The starting design is a 69-residue minibinder that sits on an archaeal biotin/lipoyl-binding protein, pairing a short strand with one of the target's and laying helices across a largely hydrophobic surface.

Target sequence: MEDIIVRIDGKEHHVKVEETPEGKIKVYAGGEVFEIDQQPGKDLPSLNFGKAGGAVEEGTIVAPLPGVVTAVNVKPGDKVGKGQVLVKIIAMKMENEILAPRDGEVKEVRAKKDANVNKGEVVVVLK

Starting design: STYDVKELAERLEKLRDMSIRTLRRLLIVLRVLGVQLLAAGDMSEETFKMFDKIMDKIEEVIKEKEANQ

Predicted starting complex, target first:
């Protein structure tokens, strides 16, 4: 495990990084643990957002951060399970996967491939 | 090790003094911190540009070092 300190605008961010036996990278930052999947042949590492980083109102799934939509994996009427990847967004040279926070059925898909999204913009609505 | 984002962005060529291993670790850290700042709404346009410059340069330097091995 390696300790790295990054100073941004005079504020120190303490980050720990380790490689797992499976060859994945774990990052410990801000009291959270991130597992980065860096596989040969993939363009970008991926990160999962299981519950939107902000408030999620009854079945409304929002973009947890700004970025560009690279994949829309669902259509209206689809049944989804908790943890199923709904939408992928590129930001910070990472593929950020937005997961279903619960089982449900897709009511509406507002995310469009190759479109920019802002934090808090609705991407999928579940019923 | 301690890295100041403003100093790195101002002196990108100093990244060439780092090993491939250090560069990869720093790149991952910047990506995660960047995502955290974006998700928290704490990423200024200036900080975003500095992250972008540093991360692009790291990738460039890694590719150059790998090509010379």
């Amino acid at each position: 495990m390696e300790d790295i300190i990054v100073r941004i605008d005079g504020k120190e961010h303490h980050v720990k990084v380790e490689e797992t036996p499976e060859g994945k990278i774990k990052v410990y930052a801000g009291g959270e643990v991130f597992e980065i999947d860096q596989q040969p042949g993939k363009d970008l590492p991926s990160l999962n957002f299981g519950k939107a980083g902000g408030a999620v109102e009854e079945g409304t799934i929002v973009a947890p951060l700004p970025g560009v939509v690279t994949a829309v994996n669902v259509k209206p009427g689809d049944k989804v399970g908790k943890g199923q990847v709904l939408v992928k967004i590129i930001a910070m040279k990472m593929e950020n996967e937005i997961l279903a926070p619960r089982d449900g059925e897709v009511k509406e898909v507002r995310a469009k491939k190759d479109a920019n999204v802002n934090k808090g913009e609705v991407v999928v609505v579940l019923k | 090790s301690t890295y100041d984002v403003k100093e790195l962005a101002e002196r990108l060529e100093k990244l060439r003094d780092m090993s491939i291993r250090t560069l990869r670790r720093l790149l991952i850290v910047l990506r995660v911190l960047g995502v955290q700042l974006l998700a928290a709404g704490d990423m200024s346009e200036e900080t975003f540009k500095m992250f972008d410059k540093i991360m692009d340069k790291i990738e460039e330097v890694i590719k150059e070092k790998e090509a010379n091995q």

The binder's first residues make backbone hydrogen bonds with target Ile5 and Arg7. Its central helix supplies Val29, Val32, Leu33, Val35 and Leu38, while its last helix meets target Met92 and Lys93. All structures and binding effects described here are computed predictions, with no laboratory measurement behind them. Each variant is compared with the working design, the best so far.

Would one expect the L30H, R31V, Q36N variant to bind less well than the starting design? Yes, weaker binding is expected. Val31 trades target Pro45 for Leu44, Asn36 keeps its hydrogen bond to target Ala29 but loses the packing against Phe34, and His30 only grazes target Met92. Shorter side chains may cover this surface less well.

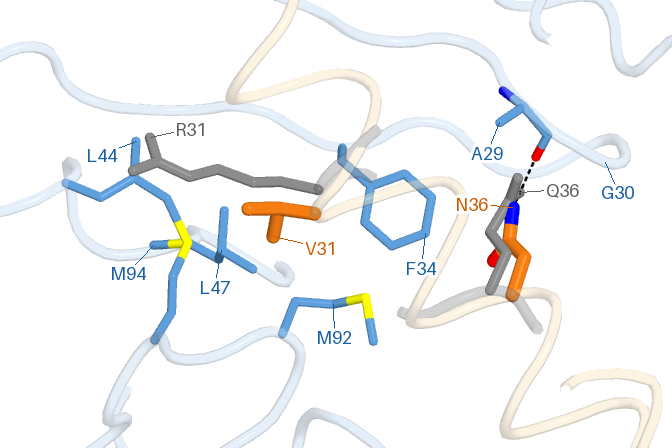
R31V and Q36N near target Ala29, Phe34 and Met94, with old side chains gray, new ones orange and target residues blue. Throughout, dashed lines are the polar contacts of just the one model drawn; only those that persist from model to model count as bonds in the text.

What would you expect L37F and E59L to do to binding? Probably little, by the prediction, so neither is kept. Phe37 settles against target Ile8 and His13, while Leu59 gives up a salt bridge to target Lys93. Binder Asp52 pairs with that lysine instead, perhaps compensating.

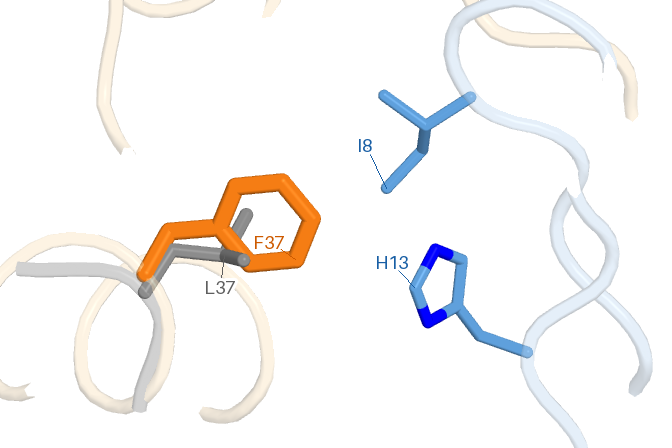
L37F beside target Ile8 and His13.

Is the T2K, Q36N variant predicted to bind less well than the working design? No, about as well, and it is set aside. Lys2 rests on target Ile5 as threonine did. Asn36 loses the hydrogen bond to target Ala29 but still meets Phe34, suggesting that this bond is dispensable.

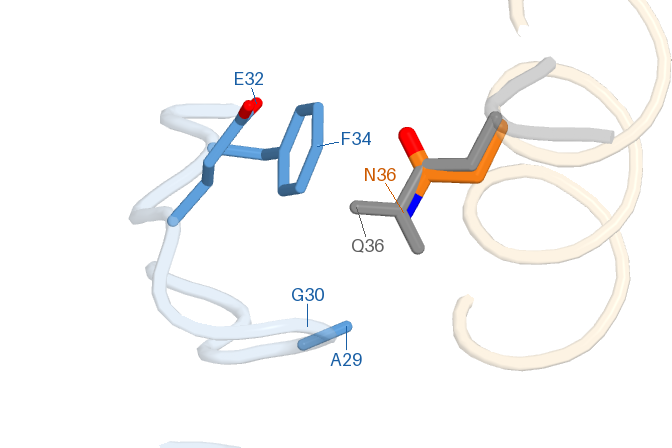
Q36N near target Ala29, Gly30 and Phe34.

Does the R21Y, V35D variant gain or lose predicted affinity? It loses affinity in the model. Tyr21 forfeits the salt bridge to target Glu2. Val35 sat among target Leu47, Phe49, Leu65 and Met92, whereas aspartate holds only Phe49. A charge in that hydrophobic pocket is probably costly, though either replacement could contribute.

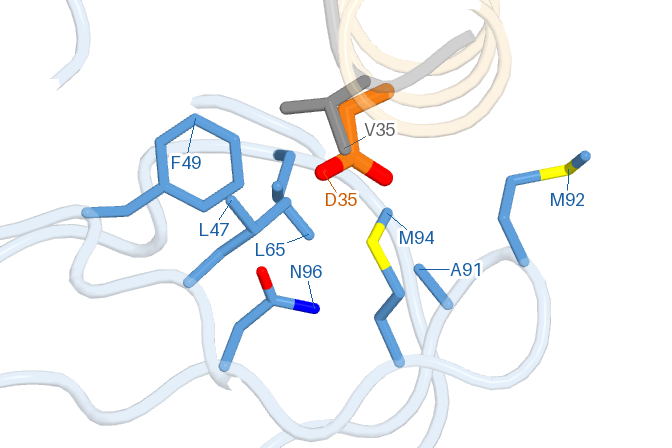
V35D among target Leu47, Phe49, Leu65 and Met92.

Would the L33A, D56Y variant be expected to bind better or worse than the working design? Worse, according to the prediction. Alanine cannot reach target Val6, His13 and Val15 as Leu33 did, and Tyr56 drops the salt bridge to target Lys93. Either loss could explain the result.

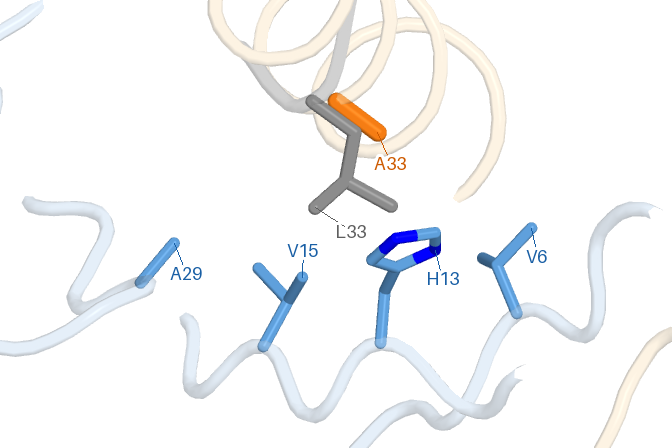
L33A near target Val6, His13 and Val15.

Would the V35S, L38V variant be expected to bind less well? Yes, weaker binding is predicted. Small, polar Ser35 merely brushes the pocket that valine occupied, and Val38 keeps target Leu65 and Pro66 but loses Met92. Both replacements withdraw nonpolar surface from a patch that appears to need it.

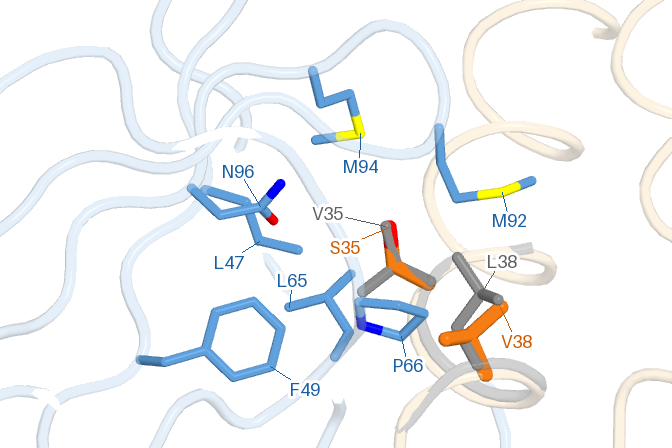
V35S and L38V with target Leu47, Leu65, Pro66 and Met92.

What would you expect R25Y, V35I and T47L to do to binding strength? Essentially nothing is predicted to change, and the working design stays. Ile35 keeps valine's contacts and adds target Ala91, so the pocket seems to accept a slightly larger hydrophobe. Tyr25 exchanges a salt bridge with target Glu2 for packing, and Leu47 trades a hydrogen bond to target Asp9 for contact with Ile8.

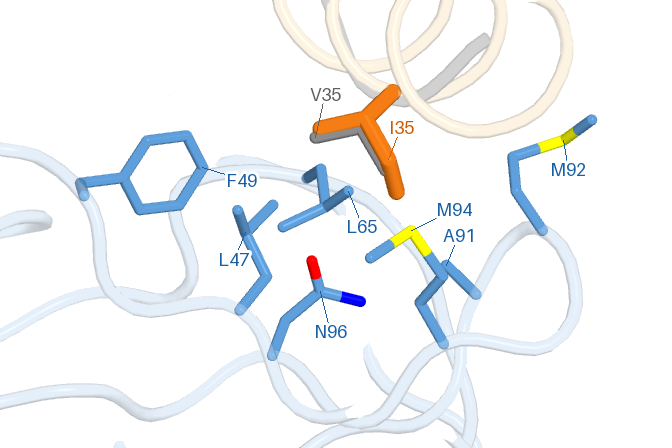
V35I among target Leu47, Phe49, Leu65 and Ala91.

Does the model have the V5Y, L33F variant binding less well? Yes, predicted binding is far weaker. Phe33 meets target Ile8 and His13, abandoning Val6 and Val15, while Tyr5 keeps valine's contacts and adds a hydrogen bond to target Asp9. Bulky rings may crowd each other around target Ile8, but the contacts alone do not explain so large a drop.

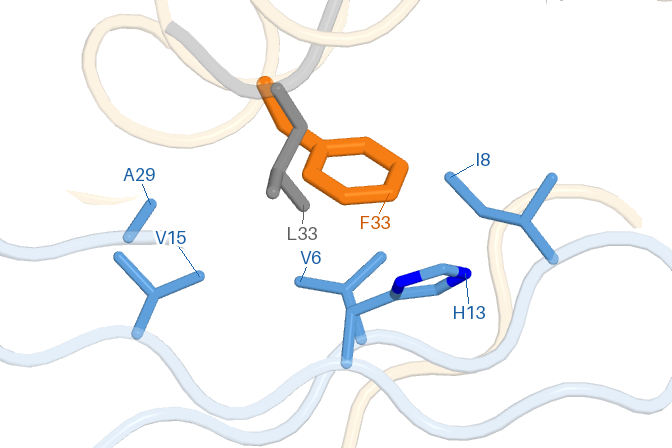
L33F near target Val6, Ile8, His13 and Val15.

Is predicted affinity gained or lost with V5T and R21A? Neither; computed affinity is about the same, and the pair is not adopted. Thr5 swaps packing on target Ile8 for another hydrogen bond to the Arg7 backbone. Ala21 loses the salt bridge to target Glu2, which suggests that V35D was the greater burden in the earlier R21Y variant.

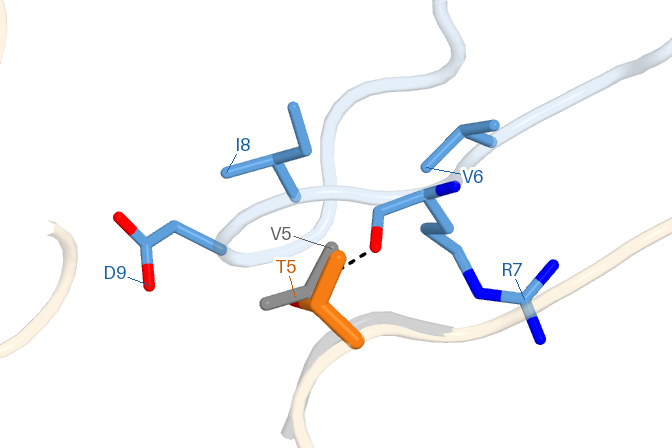
V5T beside target Arg7 and Ile8.

Would the V5I, G34E variant be expected to bind better or worse? The prediction is worse. Ile5 adds contact with target Val6. Glu34 lies against target Met92, which glycine hardly reached, while binder Val35 loses that methionine and binder Leu38 loses target Pro66. A side chain at binder position 34 may displace its neighbours.

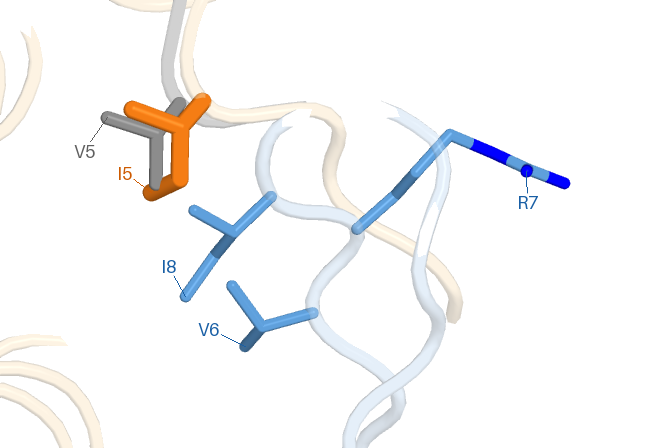
V5I beside target Val6, Arg7 and Ile8.

Should one expect the R31I, G34F, L38G variant to bind less well? Yes, it is expected to. Ile31 loses target Pro45. Phe34 covers target Leu65 and Met92, but Gly38 surrenders leucine's packing and offers only a backbone hydrogen bond to target Lys119. Binder Val35 again loses target Met92, so the new ring seems a poor substitute.

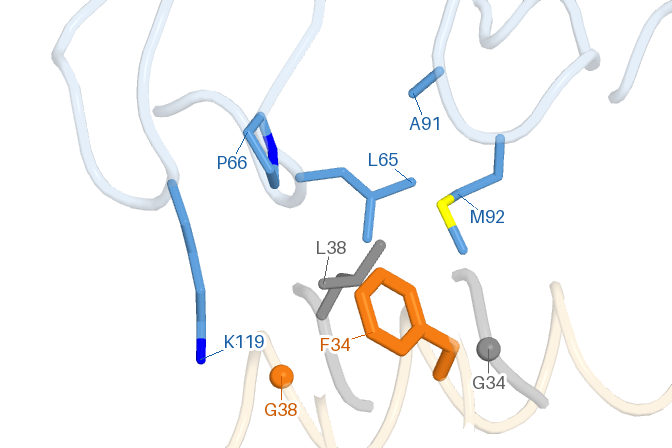
L38G and G34F near target Leu65, Pro66, Met92 and Lys119.

What effect, if any, would you expect from G34W, A40Y and M55V? They are predicted to weaken binding. Trp34 contacts target Met92 while Val55 lets go of it, and Tyr40 only skims target Glu32 and Lys119. Binder Val35 and Leu38 lose target Leu65 and Pro66 respectively, again consistent with crowding by a replacement for glycine.

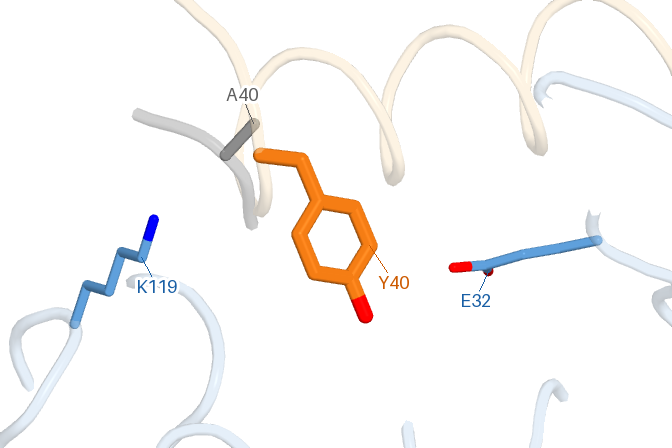
A40Y near target Glu32 and Lys119.

Is the V5A, K6Q, R31M variant predicted to bind less well? No, its predicted binding is better, and it becomes the working design. Met31 keeps target Pro45 and Met94 and adds Lys93; a flexible, uncharged chain may suit that lysine's surroundings better than arginine. Ala5 leaves target Ile8 but retains its backbone bond to Arg7, and Gln6 makes no lasting contact. No replacement can be credited alone.

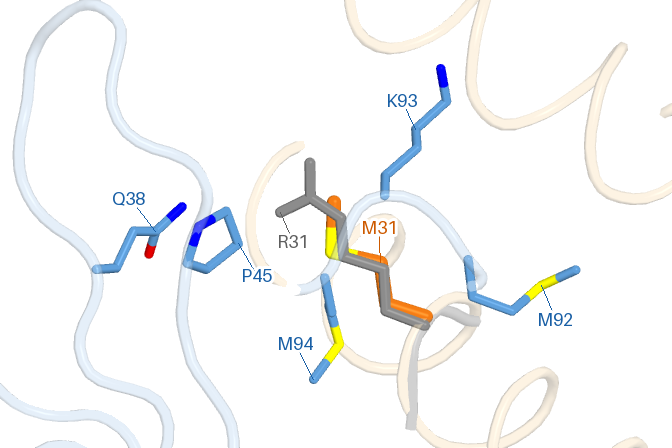
R31M near target Pro45, Lys93 and Met94.

Does the R25L, V29I, F51Y variant gain or lose computed affinity? It is predicted to lose affinity. Leu25 gives up arginine's salt bridges, which in the working design reach target Glu2 and Glu19, along with firm packing on Val17. Ile29 adds target Val17, and Tyr51 keeps phenylalanine's contacts. Since the Tyr25 variant was tolerated, losing charge and packing together may be what matters.

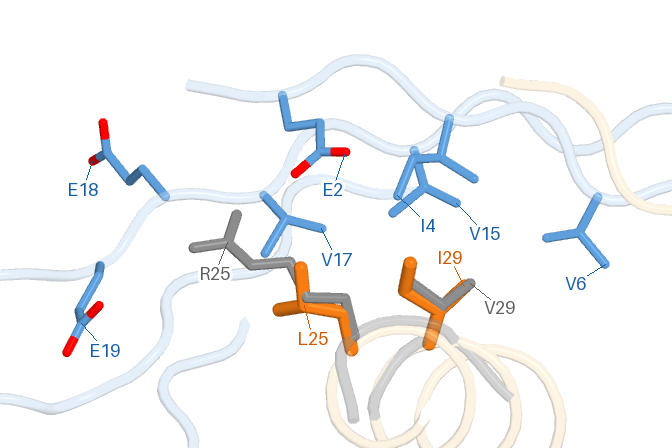
V29I and R25L with target Glu2, Ile4, Val15, Val17 and Glu19.

Would the I20E, M31Q, M55L variant be expected to bind better or worse? Neither; it is modelled as about equal, so the working design stands. Glu20 stays clear of the target, and Leu55 preserves methionine's contacts. Gln31 loses target Pro45 but hydrogen-bonds to the backbone of Met92 and Lys93, apparently an even exchange.

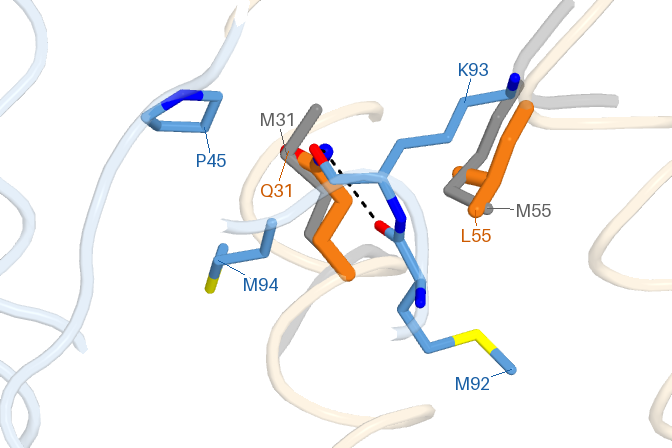
M31Q and M55L near target Pro45, Met92, Lys93 and Met94.

Would the A39M, F48E variant be expected to bind less well? No, stronger binding is predicted, and both replacements are carried forward. Met39 keeps the backbone hydrogen bond to target Lys119 and reaches Phe49, which binder Val35 releases. Glu48 has only a light touch on target Met92, where phenylalanine packed. Methionine's added hydrophobic reach plausibly outweighs that loss, though the effects are not separated.

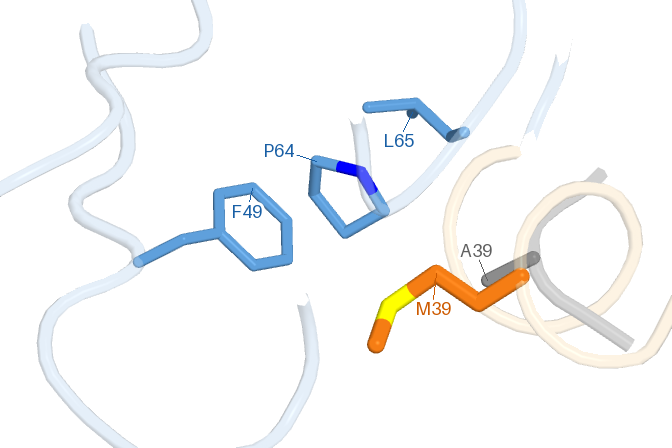
A39M near target Phe49, Pro64 and Leu65.

What would you expect M43I and T47I to do to binding? Strengthen it, by the prediction, and both join the working design. Ile47 exchanges a hydrogen bond to target Asp9 for packing on Ile8, while Ile43 largely withdraws from target Met92. Binder Gln6 now hydrogen-bonds to target Asp9, and binder Leu30 meets target Val6. The benefit may come from adding packing while the aspartate keeps a partner.

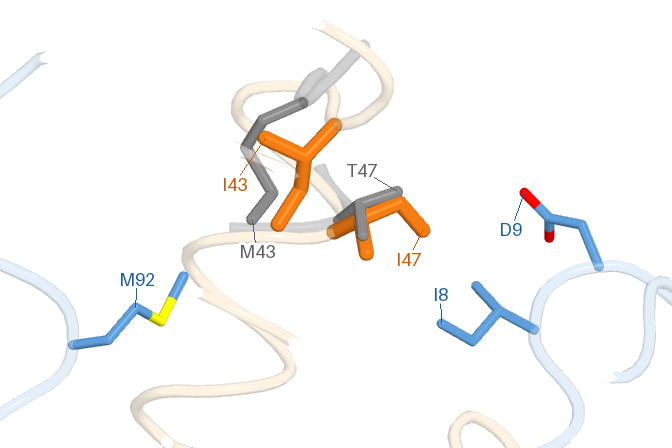
T47I and M43I near target Ile8, Asp9 and Met92.

This last working design is the best overall, carrying V5A, K6Q, R31M, A39M, M43I, T47I and F48E. It is predicted to bind far better than the start, with a confidently modelled interface.

Final design: STYDAQELAERLEKLRDMSIRTLRRLLIVLMVLGVQLLMAGDISEEIEKMFDKIMDKIEEVIKEKEANQ

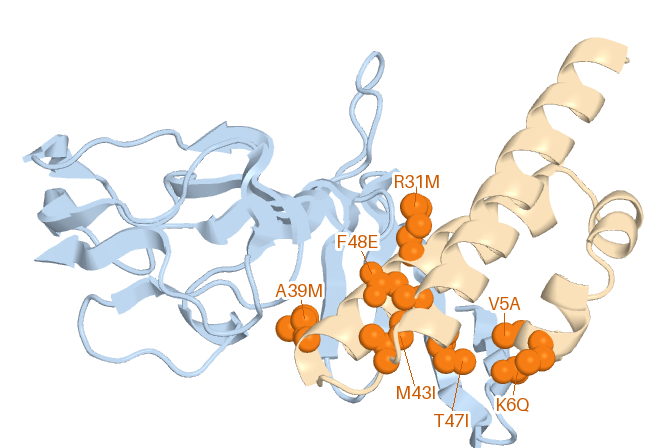
The final complex, with the target pale blue, the binder pale orange and side chains that differ from the start as orange spheres.

For this target, the predictions favor a binder whose first residues pair through their backbone with the target strand from Asp3 to Arg7, and whose central helix carries a hydrophobic face. On the binder, that means valines at 29 and 32, leucines at 33 and 38, valine or isoleucine at 35, and methionine at 39 reaching target Phe49. Binder position 31 suits a flexible, uncharged methionine or glutamine. Around that core, binder Ile47 covers target Ile8, binder Gln6 partners target Asp9, binder Arg25 pairs with target Glu2, and binder Asp56 and Glu59 pair with target Lys93.

The predictions disfavor polar or charged side chains at binder position 35, alanine or phenylalanine at 33, shortening Leu38, and replacing Gly34 with a large side chain. Because every variant combines replacements, these preferences for individual positions remain inferences.